# A nanobody against a Mesorhizobium DUF982 protein

The nanobody covered a largely helical surface of a DUF982 domain-containing protein from an unclassified Mesorhizobium, where small and hydrophobic side chains lay among basic ones. All structures and all changes in binding described here were computed, and none was checked by experiment.

Target sequence: MPITVVLNGETEEIGRVADAMDFLQRWPVDRRGPLYRTALKACGAAIAAQMSEEEAIAAFAGFARLTRVVVANDAFGVPANPEQFHKPLEK

Starting nanobody: QVQLQESGGGLVQAGGSLRLSCAASGNISILSIMGWYRQAPGKEREFVASIFGKGLTDYADSVKGRFTISRDNAKNTVYLQMNSLKPEDTAVYYCAVIDLLRVGSGDGPDYWGQGTQVTVSS

Folding the sequences together gives this model.
């Protein structure tokens, strides 16, 4: 499910990891904190097939929501219902 | 509702080691980032380390190579192994959780522990 974000007054849709990565590369250097880094690393891991695209998009969605770039929608595009893909904690 | 309880702080000589633990009560989604922040007197709270998913970790530059974050999902517990401690690491260390499914506002962790003091003497 794509996530609609806004940056500098312009909206765009983030549907794939490539879209998220492109958005992150345009994020201001002086605002690249832990949420940014986690989203970037998750997207990179998904590209390298070390993490699912759904998990990477969830990390991006969290970054986008908590940095307030998501267009007014509390149910933003976390991959499918997380409860449907939510595994018990490993072990 | 999540409640966090830190433990493992204390006084240690420079060069020593400590292991912090943070036990979480309540339901923590697999889509949560767990981590550690610290605050020295008169300074702002700063990021130390975080862990997401099956082990995607991140560290502040000042602690890379010395600190290791890990988690035991069966116990809902996150750990911070702190090696080669320096007097500059002296601070109150806070466990924090960011719930990626949370509805609401704010740009930072959704839940905080009460903190545990770490003091590194020279």
């Amino acid at each position: 499910m794509p996530i609609t974000v806004v940056l500098n007054g312009e909206t765009e849709e983030i549907g794939r990891v490539a879209d998220a990565m492109d958005f992150l590369q345009r994020w201001p250097v002086d605002r690249r904190g832990p949420l940014y880094r986690t989203a970037l690393k998750a997207c990179g891991a998904a590209i390298a097939a070390q993490m699912s695209e759904e998990e990477a998009i969830a990390a991006f969605a969290g970054f986008a929501r908590l940095t307030r770039v998501v267009v007014a929608n509390d149910a933003f595009g976390v991959p499918a219902n997380p409860e449907q893909f939510h595994k018990p904690l490993e072990k | 509702q999540v409640q966090l309880q830190e433990s493992g702080g204390g006084l240690v000589q420079a060069g020593g080691s400590l292991r912090l633990s943070c036990a979480a009560s309540g339901n923590i989604s697999i889509l949560s980032i767990m981590g550690w922040y610290r605050q020295a007197p008169g300074k702002e709270r700063e990021f130390v380390a975080s862990i997401f998913g099956k082990g995607l970790t991140d560290y502040a530059d000042s602690v890379k190579g010395r600190f290791t974050i890990s988690r035991d999902n069966a116990k809902n517990t996150v750990y911070l192994q702190m090696n080669s401690l320096k007097p500059e690491d002296t601070a109150v260390y806070y466990c924090a959780v960011i719930d990626l499914l949370r509805v609401g506002s704010g740009d930072g962790p959704d839940y905080w522990g009460q903190g545990t003091q770490v003091t590194v003497s020279s």

Numbering runs sequentially along each chain. In the starting model, the nanobody's CDR2 lay against the target's Arg37, Thr38, Lys41, Ala42, Met51 and Ala59, while CDR3 met Leu35, Ala59, Gly62, Arg65 and Leu66. CDR1 touched the target's Thr38 and Ala58, and the framework reached its Pro34. Each variant carried one nanobody edit and was compared with the incumbent, the best design up to that point.

## 1. Aspartate 99 to tyrosine

Changing aspartate 99 to tyrosine in CDR3 was predicted to be tolerated. The backbone hydrogen bond to the target's Arg65 survived. The pose shifted, bringing the nanobody's Phe52 against the target's Glu55 and its Leu101 against Ala58, but without net benefit, so the incumbent stayed.

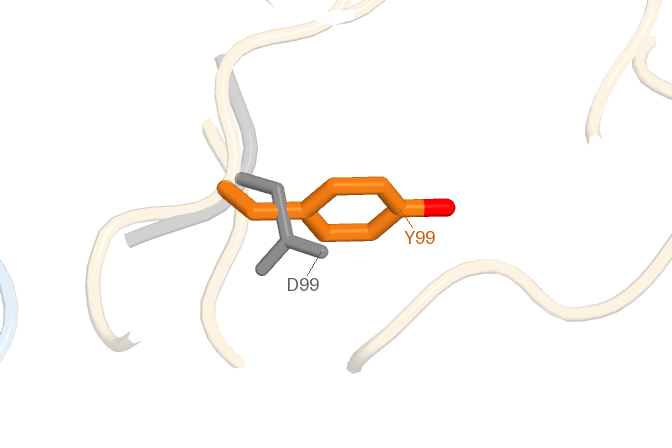
Aspartate 99 to tyrosine, with the old side chain gray and the new one orange; target residues, blue in the close-ups, are too distant to appear here. Dashes in these pictures mark polar contacts in a single prediction; the text counts only contacts that most of the models share.

## 2. Serine 50 to valine

The serine 50 to valine variant was a far poorer predicted binder. This CDR2 serine had only grazed the target's Thr38, and with valine no reliable pose emerged. So slight a contact does not explain the loss.

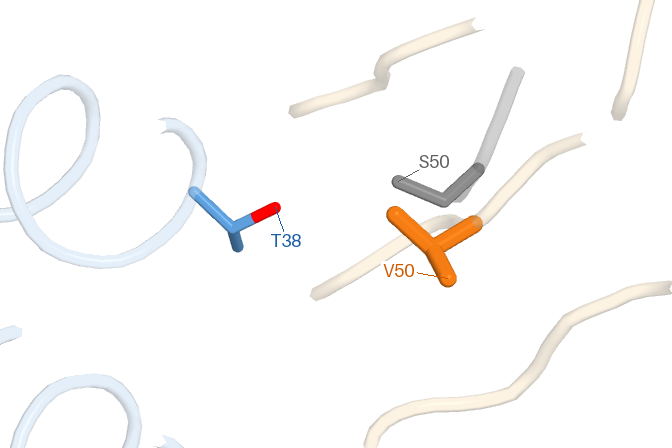
Serine 50 to valine, beside the target's Thr38.

## 3. Leucine 56 to glutamine

Predicted binding was much weaker after changing leucine 56 to glutamine in CDR2. Leucine had rested on the target's Lys41, Ala42 and Met51, whereas the variant could not be placed with confidence. A polar amide probably suited this mostly hydrocarbon patch badly.

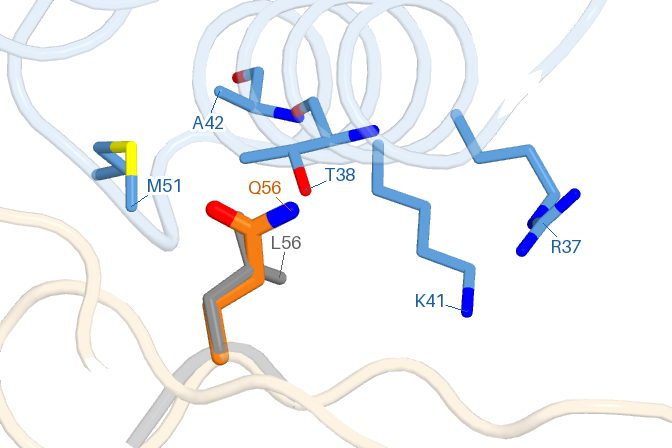
Leucine 56 to glutamine, overlaid on the earlier pose with the target's Lys41, Ala42 and Met51.

## 4. Aspartate 58 to proline

With aspartate 58 changed to proline in CDR2, the nanobody was expected to be a weaker binder. Aspartate had packed against the target's Arg37 and formed salt bridges with Arg37 and Lys41. Proline offers no such charge, and the variant's pose was uncertain.

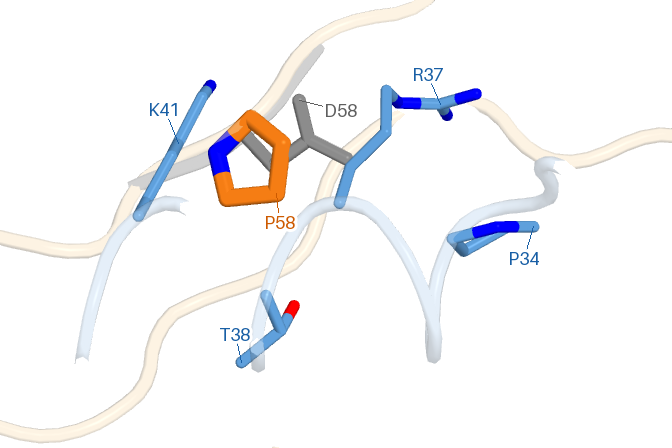
Aspartate 58 to proline, overlaid on the earlier pose with the target's Arg37 and Lys41.

## 5. Threonine 57 to serine

Threonine 57 to serine, also in CDR2, left predicted binding about level. The pose moved, but the backbone hydrogen bond to the target's Lys41 held, as might be expected of a main-chain contact. The edit was not kept.

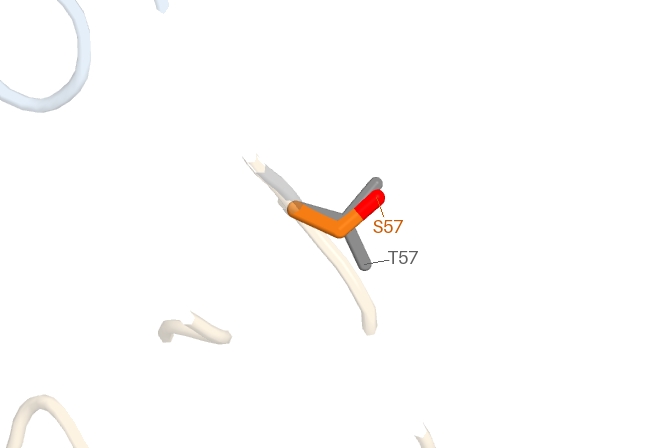
Threonine 57 to serine, with no target residue near enough to draw.

## 6. Aspartate 58 to glutamine

Aspartate 58 to glutamine was predicted to be severely damaging, and no dependable pose was found. Glutamine can form hydrogen bonds but is neutral, suggesting that polarity alone could not replace the salt bridges to the target's Arg37 and Lys41.

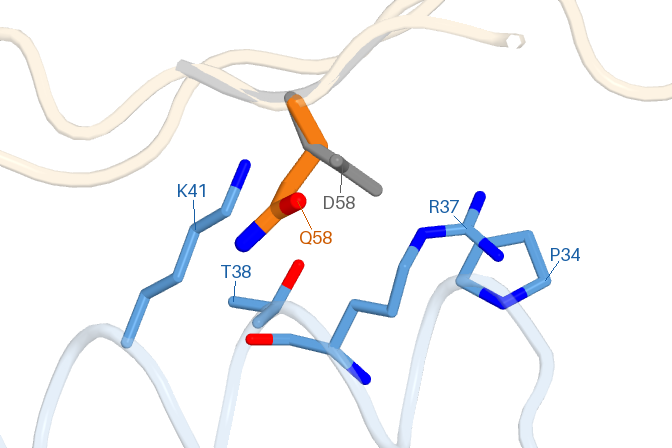
Aspartate 58 to glutamine, overlaid on the earlier pose with the target's Arg37 and Lys41.

## 7. Leucine 56 to isoleucine

The leucine 56 to isoleucine variant was a far better predicted binder and became the incumbent. Like leucine, isoleucine lay against the target's Lys41, Ala42 and Met51, but the pose shifted and the nanobody's Phe52 now reached Ala42 too. Branching closer to the backbone may have seated CDR2 more snugly while preserving its hydrophobic character.

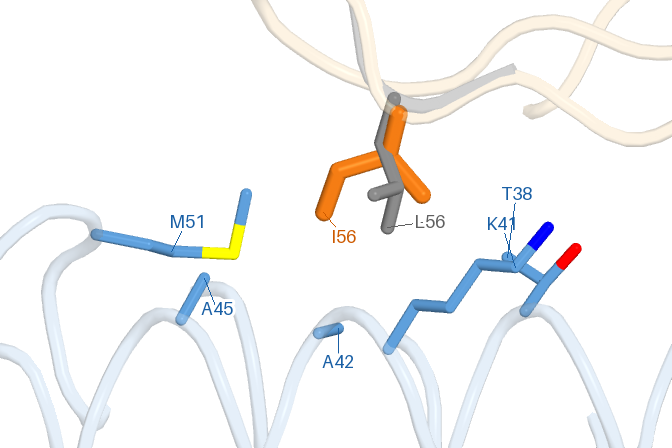
Leucine 56 to isoleucine, with the target's Lys41, Ala42 and Met51.

## 8. Aspartate 58 to leucine

Changing aspartate 58 to leucine gave a variant that scored far below the new incumbent and had no trustworthy pose. Leucine resembles aspartate in outline, but a hydrocarbon cannot pair with the charges of the target's Arg37 and Lys41.

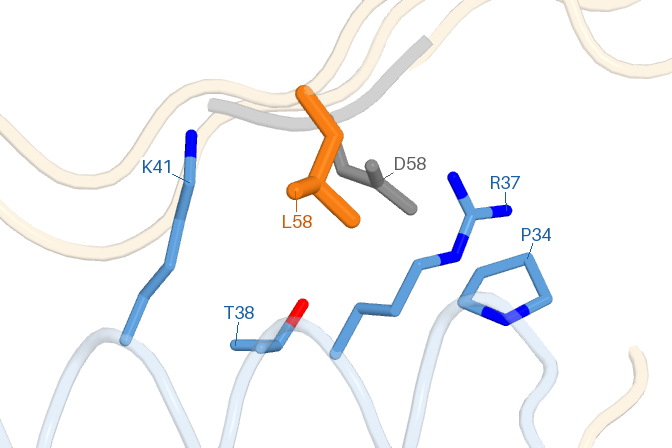
Aspartate 58 to leucine, near the target's Arg37 and Lys41.

## 9. Proline 109 to tyrosine

Proline 109 to tyrosine in CDR3 weakened predicted binding. Proline had packed against the target's Leu89, while tyrosine merely brushed Leu35 and Leu66. In the shifted pose, the target's Thr38 lost the nanobody's Ile33 and met Ile56 instead. Proline's packing or its rigidity may have helped hold the loop.

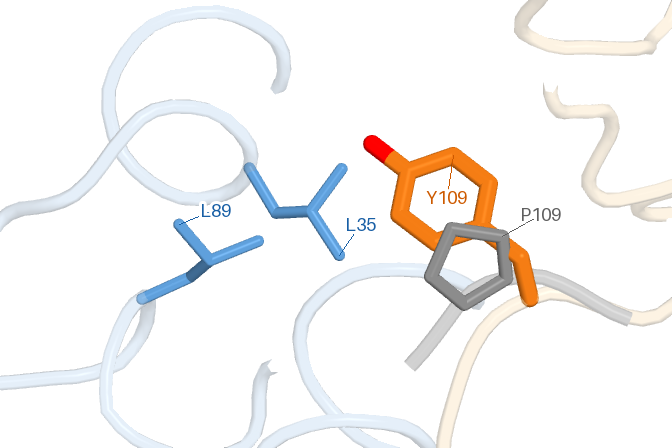
Proline 109 to tyrosine, with the target's Leu35 and Leu89.

## 10. Leucine 100 to phenylalanine

The variant with leucine 100 changed to phenylalanine in CDR3 was a poorer predicted binder. The ring kept leucine's contacts with the target's Ala58 and Ala59 and added Gly62. The pose moved: the nanobody's Ile56 replaced Ile33 on the target's Thr38, and its Asp58 reached Pro34. The extra bulk perhaps displaced the binder more than it improved packing.

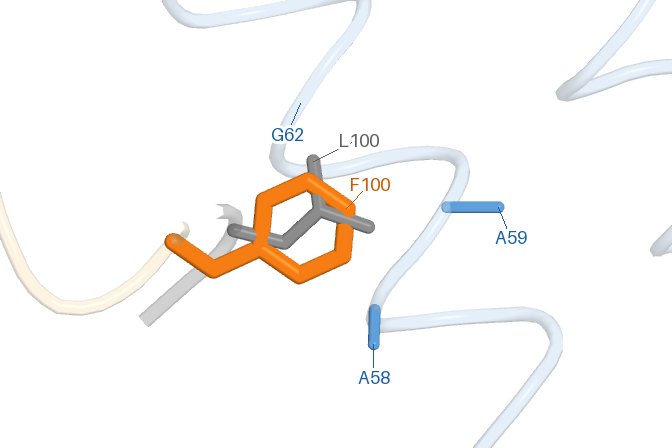
Leucine 100 to phenylalanine, against the target's Ala58, Ala59 and Gly62.

## 11. Arginine 102 to tyrosine

Arginine 102 to tyrosine in CDR3 was predicted to be tolerated, leaving the incumbent in place. Arginine had only skimmed the target's Arg65 in the incumbent, whereas tyrosine made a backbone hydrogen bond to it. The pose shifted, again exchanging the nanobody's Ile33 for Ile56 at the target's Thr38. Removing a positive charge near Arg65 brought no evident gain.

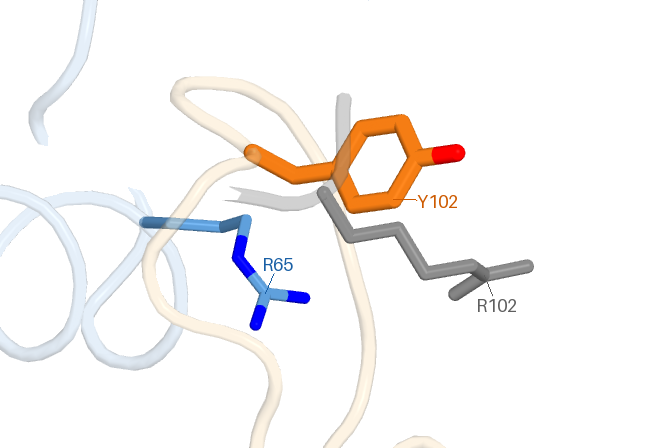
Arginine 102 to tyrosine, beside the target's Arg65.

## 12. Aspartate 58 to serine

After the edit of aspartate 58 to serine, the nanobody was expected to be a much weaker binder, and its placement was unresolved. A short, neutral hydroxyl was apparently no substitute for a carboxylate facing the target's Arg37 and Lys41.

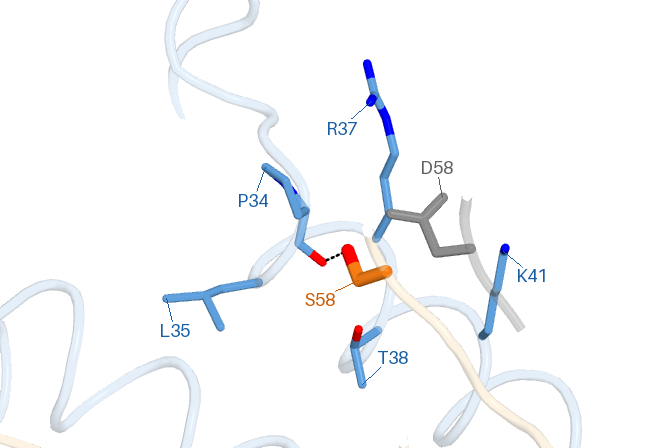
Aspartate 58 to serine, near the target's Arg37 and Lys41.

## 13. Aspartate 99 to tyrosine, with Ile56

Aspartate 99 to tyrosine, now made alongside Ile56, scored below the incumbent. Here aspartate had no consistent target contact, and tyrosine made only glancing contact with the target's Arg65. The pose shifted and the nanobody's Leu101 met the target's Ala58. These contacts leave it unclear why a previously neutral edit now carried a cost.

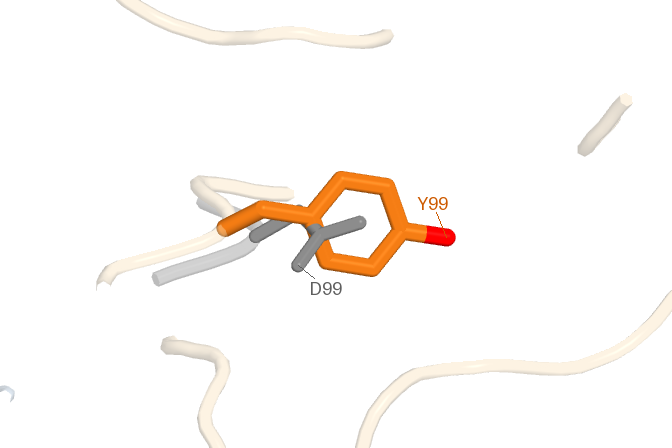
Aspartate 99 to tyrosine, with no target residue within drawing range.

## 14. Isoleucine 56 to arginine

Isoleucine 56 to arginine was predicted to be highly damaging, with no credible pose. Isoleucine had covered the target's Lys41, Ala42 and Met51. Arginine probably fitted this nonpolar patch poorly, as glutamine had, and may also have been repelled by Lys41.

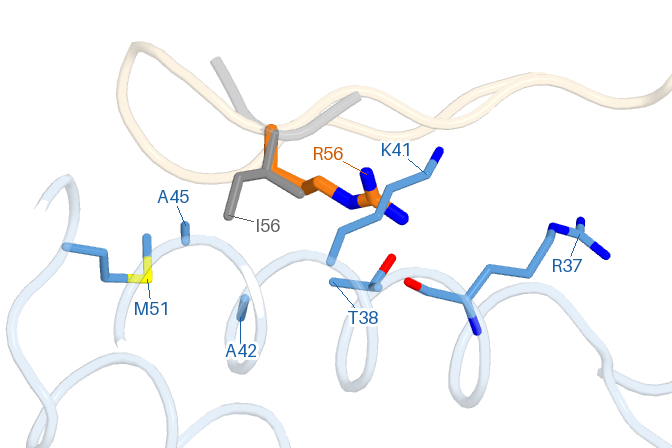
Isoleucine 56 to arginine, overlaid on the earlier pose with the target's Lys41, Ala42 and Met51.

## 15. Arginine 102 to lysine

Changing arginine 102 to lysine was predicted to be advantageous, and this variant, carrying Ile56 and Lys102, became the incumbent. Where arginine had made marginal contact, lysine packed against the target's Arg65 and formed a backbone hydrogen bond to it. Like charges sat close together, so the gain probably came from the fit of the slimmer side chain.

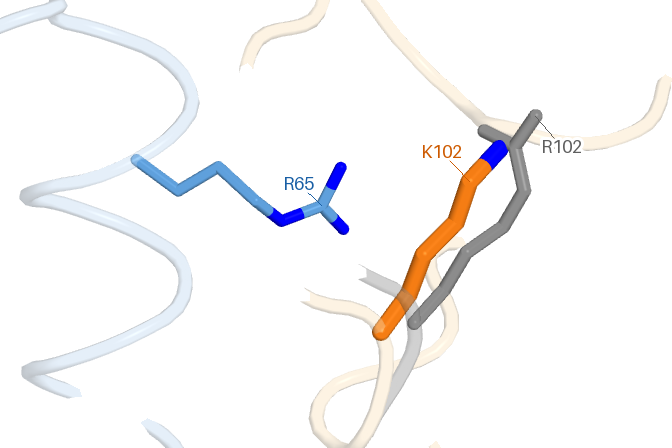
Arginine 102 to lysine, beside the target's Arg65.

## 16. Glycine 108 to histidine

The glycine 108 to histidine variant was a much poorer predicted binder. This CDR3 glycine had lightly touched the target's Leu66, and histidine only grazed Leu89. The pose shifted, and the nanobody's Lys102 stopped packing against the target's Arg65. The loop may have needed glycine's small size or backbone freedom.

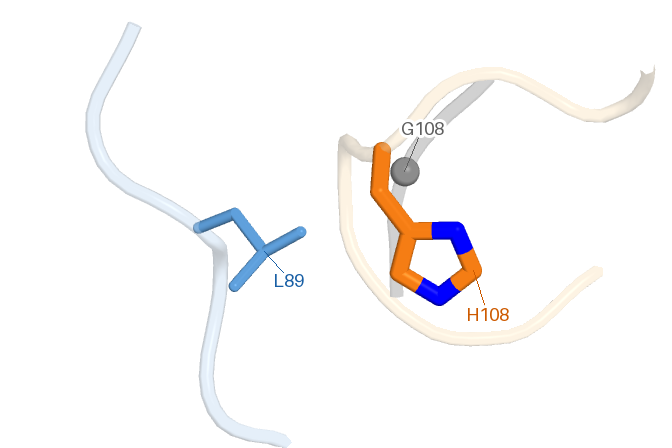
Glycine 108 to histidine, near the target's Leu89.

## 17. Threonine 57 to serine, with Ile56 and Lys102

Predicted binding was weaker when threonine 57 to serine was made in this incumbent. The backbone hydrogen bond to the target's Lys41 remained, but the nanobody's Leu31 and Lys102 lost their packing against the target's Glu55 and Arg65, respectively. Threonine's methyl group may have mattered indirectly here, though it had been dispensable in the starting design.

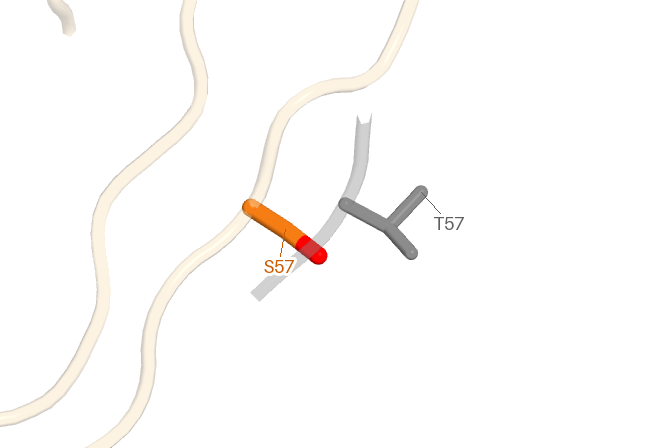
Threonine 57 to serine, with no target residue close enough to show.

## 18. Aspartate 58 to glutamate

Aspartate 58 to glutamate was predicted to be tolerated, and the incumbent was retained. Glutamate preserved the salt bridges to the target's Arg37 and Lys41 and the packing against Arg37. It also reached the target's Pro34, while the nanobody's Ile56 gained Thr38. Since every uncharged replacement had fared worse, charge appeared to matter more than length.

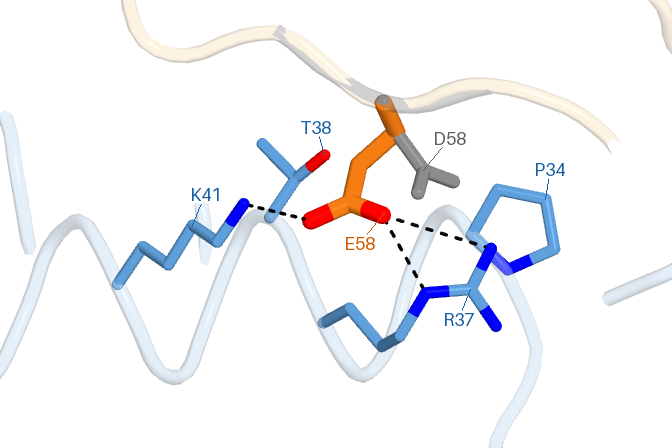
Aspartate 58 to glutamate, with the target's Pro34, Arg37 and Lys41.

## 19. Phenylalanine 52 to histidine

Phenylalanine 52 to histidine in CDR2 scored far below the incumbent and yielded no convincing pose. Phenylalanine had spanned the target's Thr38, Ala42, Met51, Glu55 and Ala59. A smaller, more polar ring probably could not cover this largely nonpolar surface as well.

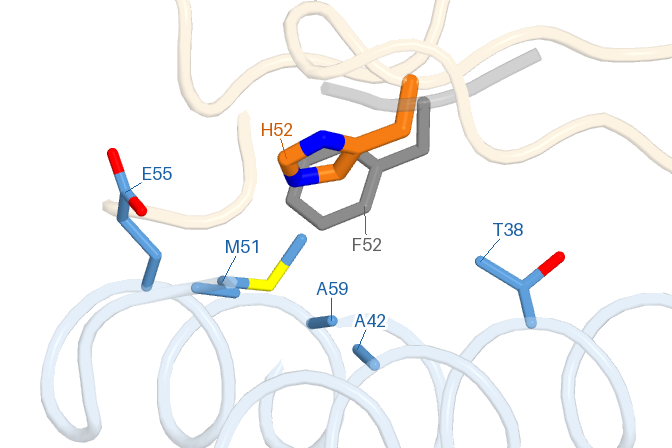
Phenylalanine 52 to histidine, among the target's Thr38, Ala42, Met51, Glu55 and Ala59.

## The final design

The best design came from variant 15 and combined leucine 56 to isoleucine with arginine 102 to lysine. It was a far better predicted binder than the starting nanobody, with a confidently modelled interface.

Final nanobody: QVQLQESGGGLVQAGGSLRLSCAASGNISILSIMGWYRQAPGKEREFVASIFGKGITDYADSVKGRFTISRDNAKNTVYLQMNSLKPEDTAVYYCAVIDLLKVGSGDGPDYWGQGTQVTVSS

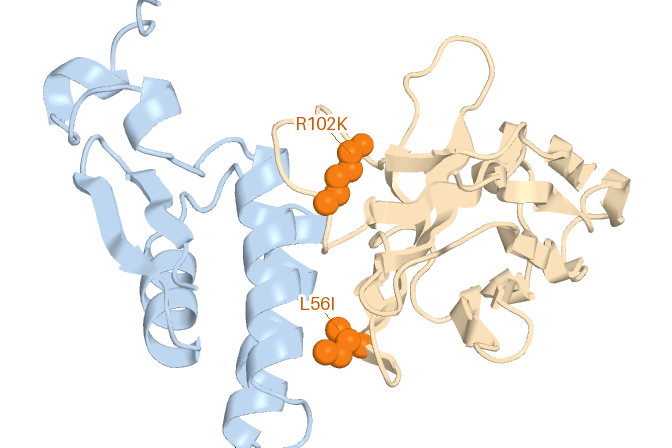
The final complex, with the target pale blue, the nanobody pale orange and the edited side chains as orange spheres.

## What this target wants from a binder

The predictions favored a hydrophobic CDR2 patch over the target's Ala42 and Met51, with phenylalanine at binder position 52 and isoleucine at 56. Beside it, they favored aspartate or glutamate at binder position 58, paired with the target's Arg37 and Lys41, and retention of the binder's Ser50 and Thr57.

In CDR3, they favored leucine over phenylalanine at 100, against the target's Ala58 and Ala59, and lysine at 102, along its Arg65. The final model also placed the binder's Ile98 against the target's Leu35 and Leu66, and showed salt bridges from its Asp107 to Arg68 and its Asp110 to Arg65, although these positions were never varied.

The predictions argued against polar or charged replacements at binder positions 52 and 56, loss of the negative charge at 58, and bulky rings in place of the binder's Gly108 or Pro109. Added contacts alone did not ensure stronger predicted binding, and edits tolerated in the starting design, at 57 and 99, became costly in later ones.